# Editing an antibody Fv against SdhE

The target was the bacterial FAD assembly factor SdhE: MDRAEYERLRWRCIRRGLLELDLTLTKFLDQEFDKLTEPEVEAFKKLAELEDWDFLGLIVGGKELSDPHEAAVLAKLRKC

The starting Fv was: VH: QITLKESGPTLVKPTQTLTLTCTFSGFSLSTEKYKDSWIRQPPGKALEWLASISSRDSKSYNPSLKSRLTVTKDTSKNQVVLTMTNMDPVDTATYYCARLTVGGKMYWGQGTLVTVSS VL: DIQMTQSPSSLSTSVGDRVTITCRASQDILSFFAWYQQKPGKAPKLLIYDATSLQSGVASRFSGSGSGTDFTFTISSLQPEDVATYFCQQIMGGTFTFGQGTKLEIK

The two are predicted to dock like this:
Amino acid sequence: MDRAEYERLRWRCIRRGLLELDLTLTKFLDQEFDKLTEPEVEAFKKLAELEDWDFLGLIVGGKELSDPHEAAVLAKLRKC
Amino acid sequence: QITLKESGPTLVKPTQTLTLTCTFSGFSLSTEKYKDSWIRQPPGKALEWLASISSRDSKSYNPSLKSRLTVTKDTSKNQVVLTMTNMDPVDTATYYCARLTVGGKMYWGQGTLVTVSS
Amino acid sequence: DIQMTQSPSSLSTSVGDRVTITCRASQDILSFFAWYQQKPGKAPKLLIYDATSLQSGVASRFSGSGSGTDFTFTISSLQPEDVATYFCQQIMGGTFTFGQGTKLEIK
Repeated sequence: MDRAEYERLRWRCIRRGLLELDLTLTKFLDQEFDKLTEPEVEAFKKLAELEDWDFLGLIVGGKELSDPHEAAVLAKLRKC
Repeated sequence: QITLKESGPTLVKPTQTLTLTCTFSGFSLSTEKYKDSWIRQPPGKALEWLASISSRDSKSYNPSLKSRLTVTKDTSKNQVVLTMTNMDPVDTATYYCARLTVGGKMYWGQGTLVTVSS
Repeated sequence: DIQMTQSPSSLSTSVGDRVTITCRASQDILSFFAWYQQKPGKAPKLLIYDATSLQSGVASRFSGSGSGTDFTFTISSLQPEDVATYFCQQIMGGTFTFGQGTKLEIK
């Protein structure tokens, strides 16, 4: 992912207006995003398209995801 | 412990407007994230979602009924109100309120039967 | 609008048998999904939330599996008190849709 694409993604993620989600995504983007494989980046992009309520609920809840790339990204998000 | 109670008329005439109130108790106010919903069930039939309102005032309506529905809330009274216009005998159902927490758990009221009959 | 297709519509089986009920979503709903039991004249009772998580106070013979579009509810050994109608529900995006229900009876 080139720098311009990353900065657009980051800007959309940290300006959602739900404080708990914005803080978690900021930490994830700063600390974990560069370590993702390409399939995990695509999985994160898909999860980031969720409405704020659903995305926050996924992070703070106990839902399991069957796609292994989504599950790996979610596990990292839950640690942030 | 969260509890929910529906209140309003049990008998309504055709063409009248139904107003139902859901009152919540045992609820921590300041930081809880939630979506409150109205759901109905005609006798012997499937459940049908009507409307939702979030803690952030985002509202959603069943598209097939949207022109007849209004959902509002009064956070000072811990109440959510459903208004449904132009009632018809096919709208006879048990009406439930429910709360979905951000953690994914849903709490239901006991329901109130509303009969629409002349 | 997310449609939920539940099957079978009715099921008659014996005490001790394994019961399986399925729901299919018209689109990917991840694990934003629940199973309910309803007895006549009563409000729905939550059994399984988040597709797989057993609600507190619910017997361990009840279970849920699946994610995405295909979800399965299982009673490992049917008991007489399990006679009821069972419903699935999707909860993604704040719009809720329910399966048509499965009426479970004992032979």

In the starting model, the heavy chain gathered around SdhE's helical W53 and nearby L18, L56 and V60. The light chain covered L50, D54 and the K63–L65 loop, and formed salt bridges with K46 and K63.

Structures and effects alike were obtained by computation, not experiment. Numbering is sequential along each chain; antibody residues are marked heavy or light, and unmarked residues are SdhE's. Each variant was built on the best design so far, called the reference.

## Heavy R56Y, L100M, V102R; light T52Y

Heavy L100 and V102 lay against W53, the valine also reaching L56 and V60. Heavy R56 grazed G17 and L18, while light T52 had no steady partner. Predicted affinity fell sharply, and no reliable pose emerged. Arginine may have suited the valine's hydrophobic patch poorly.

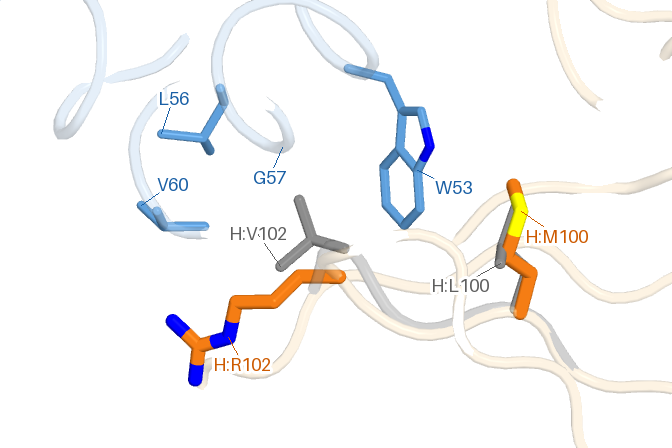
Heavy V102R and L100M overlaid on the reference pose near W53, L56 and V60, with old side chains gray, new ones orange and target residues blue. The close-ups each come from a single predicted structure, whose polar contacts are dashed; the description keeps to bonds found in a majority of the models.

## Heavy K33A, K35R, G103D; light M92Y

Both heavy lysines rested on W53, heavy K33 also on L18; heavy G103 and light M92 made only glancing contacts. The set was predicted to be strongly deleterious. Its pose was uncertain, but alanine plausibly left W53 less covered.

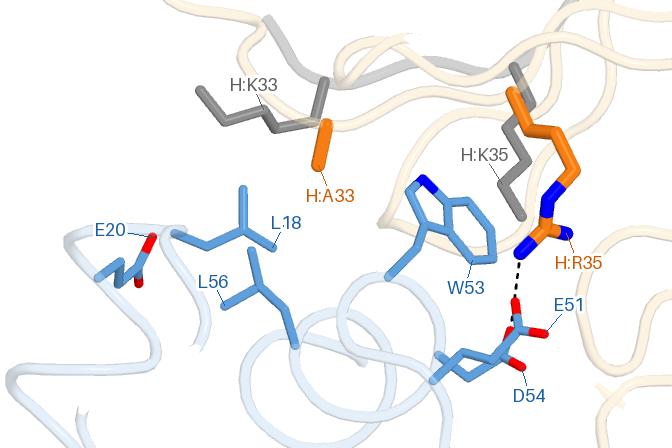
Heavy K33A and K35R near L18 and W53.

## Light L30K, F32L

Light L30 sat against L50 and L65, and light F32 against D54 and K63. Replacing both greatly decreased predicted affinity. No dependable model resulted; either charge among the leucines or loss of the aromatic face could have been responsible.

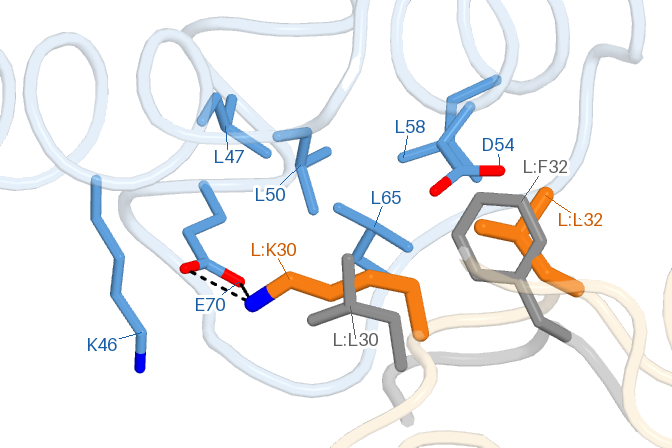
Light L30K and F32L near L50, D54 and L65.

## Light L30Q

This edit changed only the leucine facing L50 and L65. It was predicted to be severely deleterious, leaving the pose unresolved. Since glutamine is uncharged and comparable in size, hydrophobicity was probably what mattered.

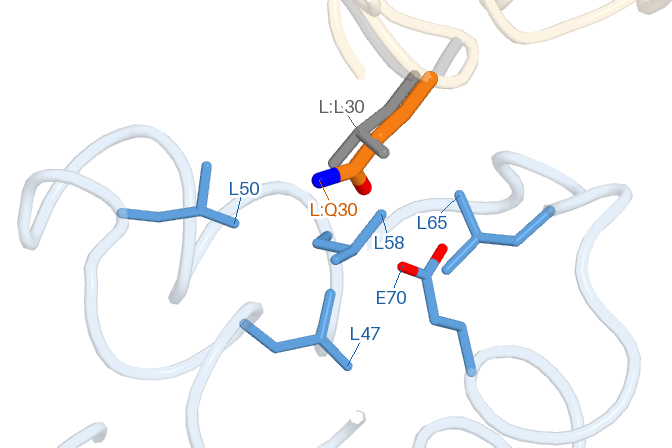
Light L30Q overlaid on the reference pose near L50 and L65.

## Heavy K35T, V102I, G103Y; light L30N

Heavy K35 and V102 contacted W53, heavy G103 skimmed G61 and K63, and light L30 met its two leucines. Predicted affinity dropped steeply, with no convincing pose. Another amide at light 30 may alone have sufficed.

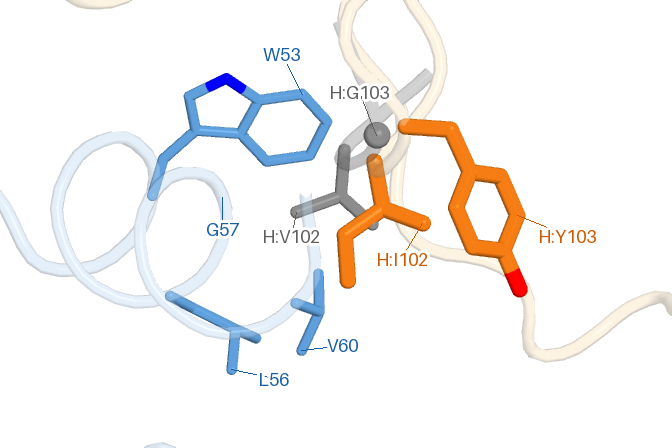
Heavy V102I and G103Y overlaid on the reference pose near W53, L56 and V60.

## Heavy Y34R, K35R, R56Y, G104Y

Heavy K35 leaned on W53, while heavy Y34, R56 and G104 brushed W53, G17–L18 and K63, respectively. The predicted effect was strongly deleterious. Crowding by tyrosine in place of glycine was conceivable, though no trustworthy pose could confirm it.

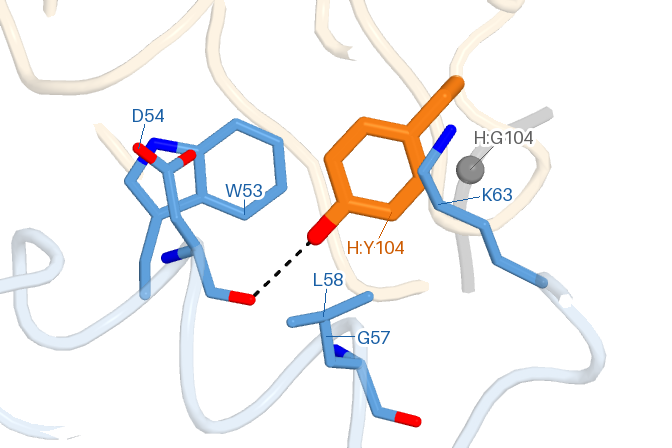
Heavy G104Y near W53, D54 and K63.

## Heavy L100D

Heavy L100 lay against W53. Predicted affinity increased, and this variant became the reference. Aspartate kept the W53 contact; elsewhere, light S67 gained a hydrogen bond to S66 and heavy K33 came off W53. A large hydrophobe was apparently unnecessary here, although the local contact did not explain the gain.

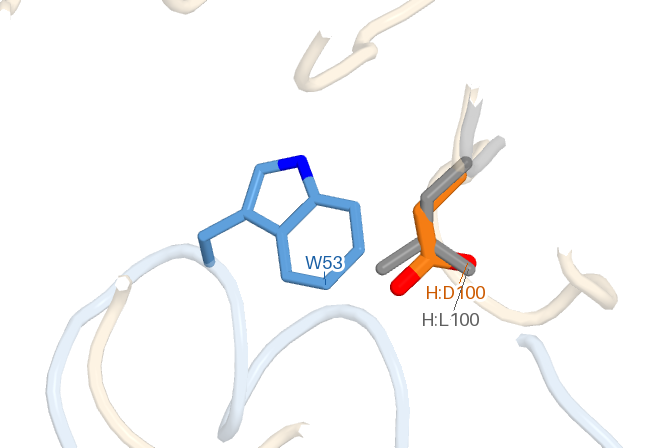
Heavy L100D beside W53.

## Heavy S60T, D100I, G104R; light M92F

Heavy D100 touched W53 and light M92 now touched L50, whereas heavy S60 and G104 lacked steady partners. A large decrease in predicted affinity followed, without a settled pose. Restoring a hydrophobe at heavy 100 may have contributed.

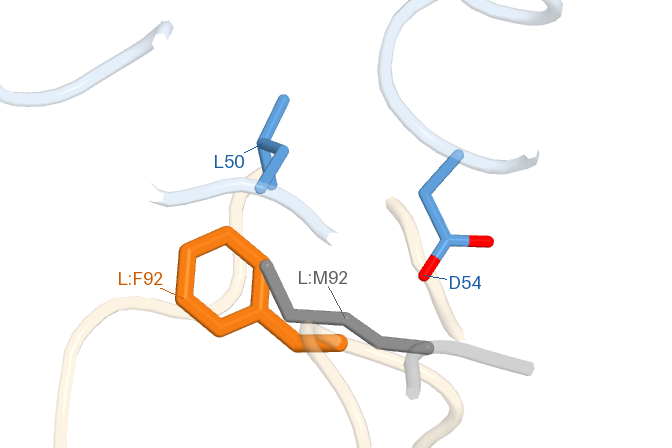
Light M92F near L50 and D54.

## Heavy V102I; light S31G, F32Y, D50A

Heavy V102 met W53 and L56, and all three light residues surrounded K63. These edits were predicted to be highly deleterious. The complex could not be placed reliably; removing the carboxylate that paired with K63 was a likely cost.

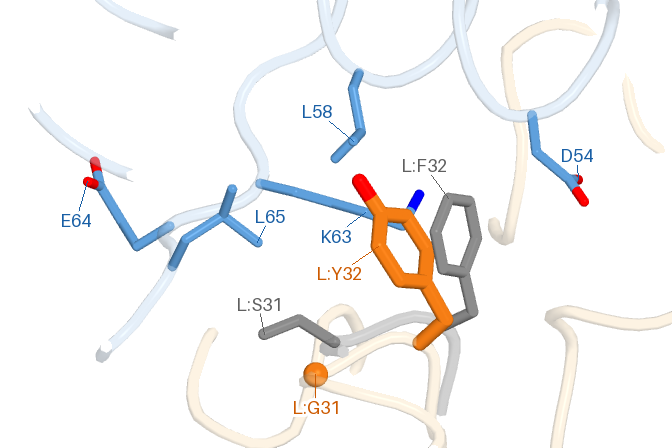
Light F32Y and S31G overlaid on the reference pose near D54, K63 and E64.

## Heavy R56F, D100G; light S31R, G93F

Heavy R56 and light S31 hydrogen-bonded to the G17 and E64 backbones, respectively. Heavy D100 touched W53, and the light G93 backbone bonded to D54. Predicted affinity decreased. Both light-chain bonds survived, but heavy F56 lost the G17 bond while lying on L18 and W53, and heavy G100 scarcely reached W53. Those losses perhaps outweighed the added packing.

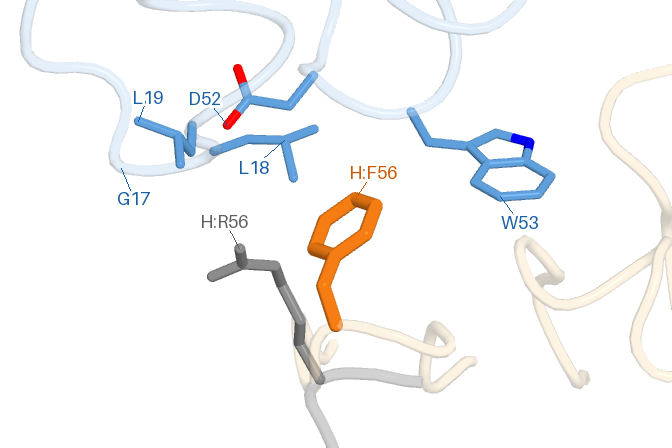
Heavy R56F near G17, L18 and W53.

## Heavy K33R, R56M, G103A; light S31E

Heavy K33 touched L56, heavy R56 engaged G17 and L18, heavy G103 was peripheral, and light S31 held K63 and E64. The combination was predicted to be deleterious. Heavy R33 gained a salt bridge to E20, but heavy M56 lost the G17 bond, light E31 shifted to L65 and S66, and heavy V102 left L56. The new contacts apparently did not repay the old.

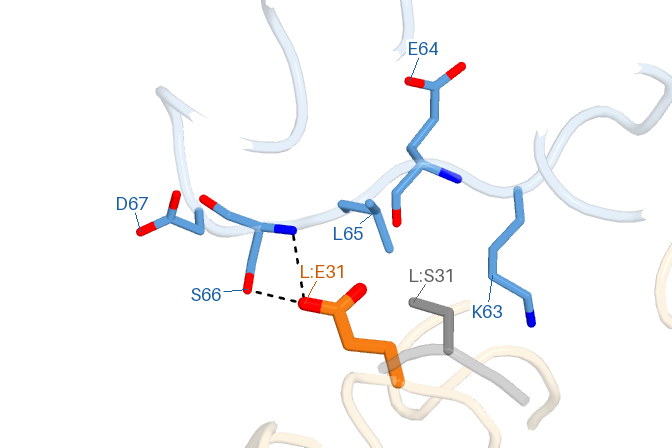
Light S31E beside the K63–S66 loop.

## Heavy D100T; light D28E, S31N, G94E

Heavy D100 met W53, light D28 paired with K46, light S31 bonded to E64, and light G94 grazed E51. Predicted affinity decreased greatly. With no credible pose, repulsion between light E94 and E51 remained only one possibility.

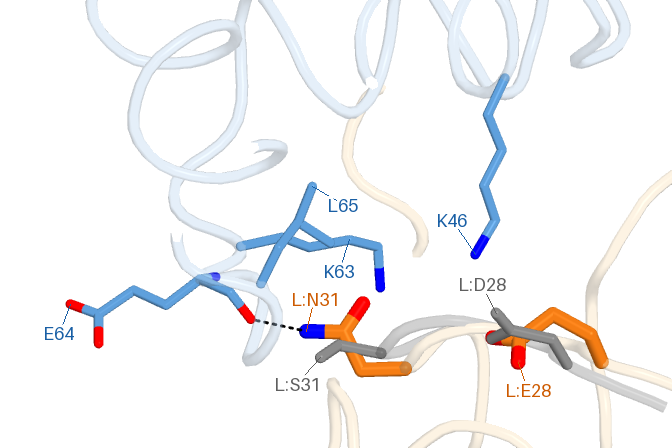
Light S31N and D28E near K46, K63 and E64.

## Light D50W

Light D50 formed a salt bridge with K63. Its replacement was predicted to be strongly deleterious and gave no firm pose. Tryptophan removed the charge and added bulk, either of which could have disrupted the site.

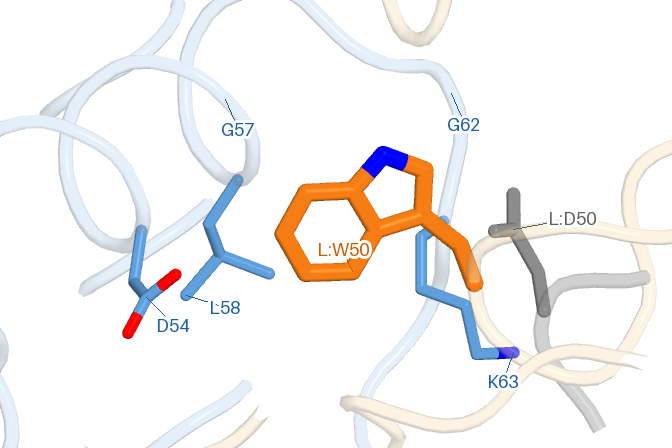
Light D50W near L58 and K63.

## Heavy K33W, D100S

Heavy K33 rested on L56 and heavy D100 on W53. The pair was predicted to be beneficial and was carried forward. Heavy W33 spread over L18, D52 and W53, while heavy S100 only brushed W53. The broad indole plausibly supplied the gain, but neither edit was tested alone.

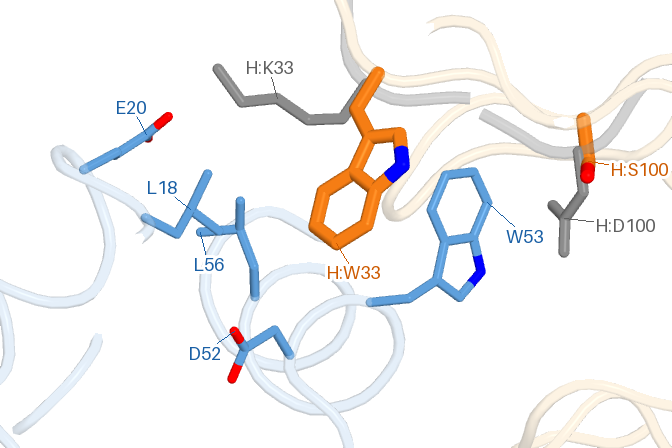
Heavy K33W and D100S near L18, D52 and W53.

## Heavy S100M; light T52N

Heavy S100 hardly met W53, and light T52 had no lasting contact. Predicted affinity went down, even though methionine lay against W53 and asparagine hydrogen-bonded to E64. Heavy W33 lost D52, suggesting that bulk at heavy 100 disturbed the neighboring fit.

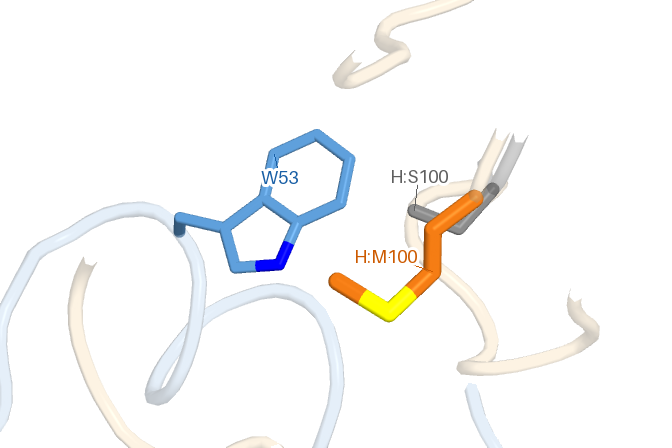
Heavy S100M beside W53.

## Heavy W33G, K35R, V102P; light G93L

All three heavy residues bordered W53, and the light G93 backbone bonded to D54. The variant was predicted to be severely deleterious. No clear pose formed, probably because much of the surface enclosing W53 had been dismantled.

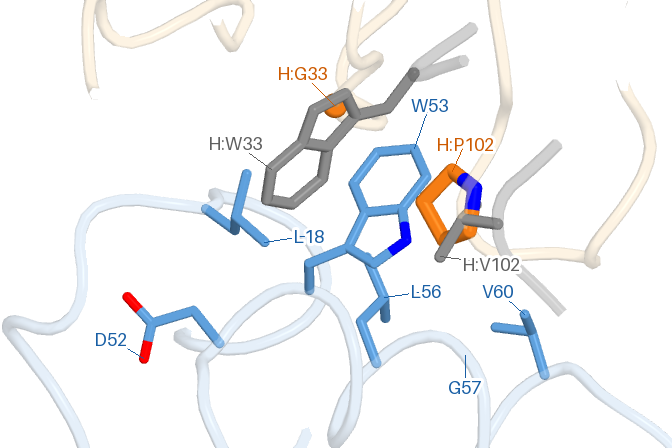
Heavy V102P and W33G near L18, W53 and L56.

## Light D50E

This edit lengthened the acidic partner of K63 by one methylene. Predicted affinity fell steeply, and the pose became unreliable. Charge alone was seemingly insufficient; the salt bridge probably depended on aspartate's shorter reach.

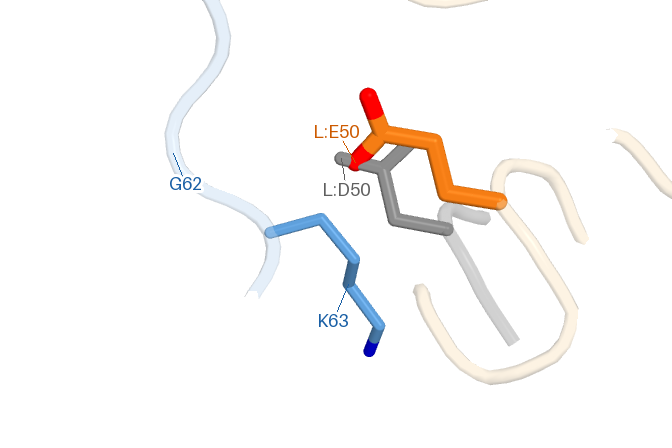
Light D50E near G62 and K63.

## Heavy T101K; light S31Q, M92K, G94H

Light S31 held K63 and the E64 backbone. The other contacts were faint: heavy T101 with W53, light M92 with L50 and D54, and light G94 with E51. Predicted affinity increased, and all four edits were kept.

Light Q31 retained the backbone bond and added packing against E64, while light H94 lay against E51 and hydrogen-bonded to it. A like-charge approach between light D28 and E70 also disappeared. Both lysines stayed marginal, though their charge may have suited this acidic surface. No edit could be credited individually.

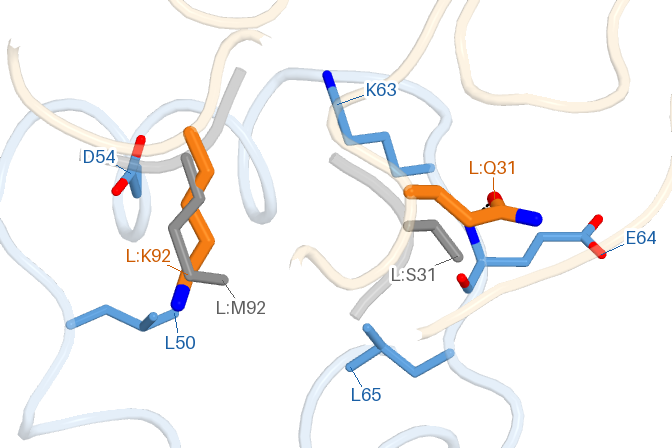
Light S31Q and M92K near L50, D54, K63 and E64.

## The resulting design

The best design combined heavy K33W, L100S and T101K with light S31Q, M92K and G94H: VH: QITLKESGPTLVKPTQTLTLTCTFSGFSLSTEWYKDSWIRQPPGKALEWLASISSRDSKSYNPSLKSRLTVTKDTSKNQVVLTMTNMDPVDTATYYCARSKVGGKMYWGQGTLVTVSS VL: DIQMTQSPSSLSTSVGDRVTITCRASQDILQFFAWYQQKPGKAPKLLIYDATSLQSGVASRFSGSGSGTDFTFTISSLQPEDVATYFCQQIKGHTFTFGQGTKLEIK

Its predicted affinity was far above that of the starting Fv, and its interface was modelled with moderate confidence.

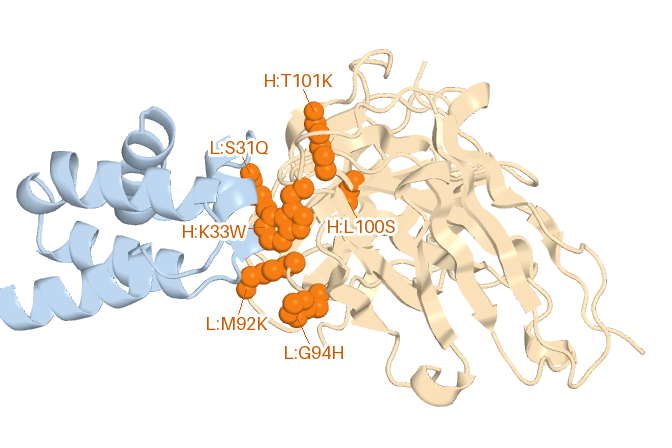
The final complex, with SdhE pale blue, the Fv pale orange and side chains that differ from the start as orange spheres.

## What SdhE wants from a binder

The predictions most clearly favored a hydrophobic leucine at light 30, against L50 and L65, and aspartate at light 50, paired with K63. Single edits supported both. With less direct evidence, they favored an aromatic light 32 across D54, L58 and K63, a light 31 that bonds to the E64 backbone, a light 93 backbone that bonds to D54, and a hydrogen-bonding partner for E51 at light 94.

On the heavy side, the favored design enclosed W53 with tryptophan at heavy 33, lysine at heavy 35 and a compact valine at heavy 102, while heavy R56 covered L18. Aspartate or serine appeared preferable to a large hydrophobe at heavy 100.

The predictions argued against polar residues at light 30, larger residues at light 50, and replacing several W53 contacts at once. Extra hydrogen bonds or salt bridges did not rescue variants that gave up established contacts around W53, L56 or K63 in the heavy K33R and S100M sets, so a new contact is best weighed against what it displaces.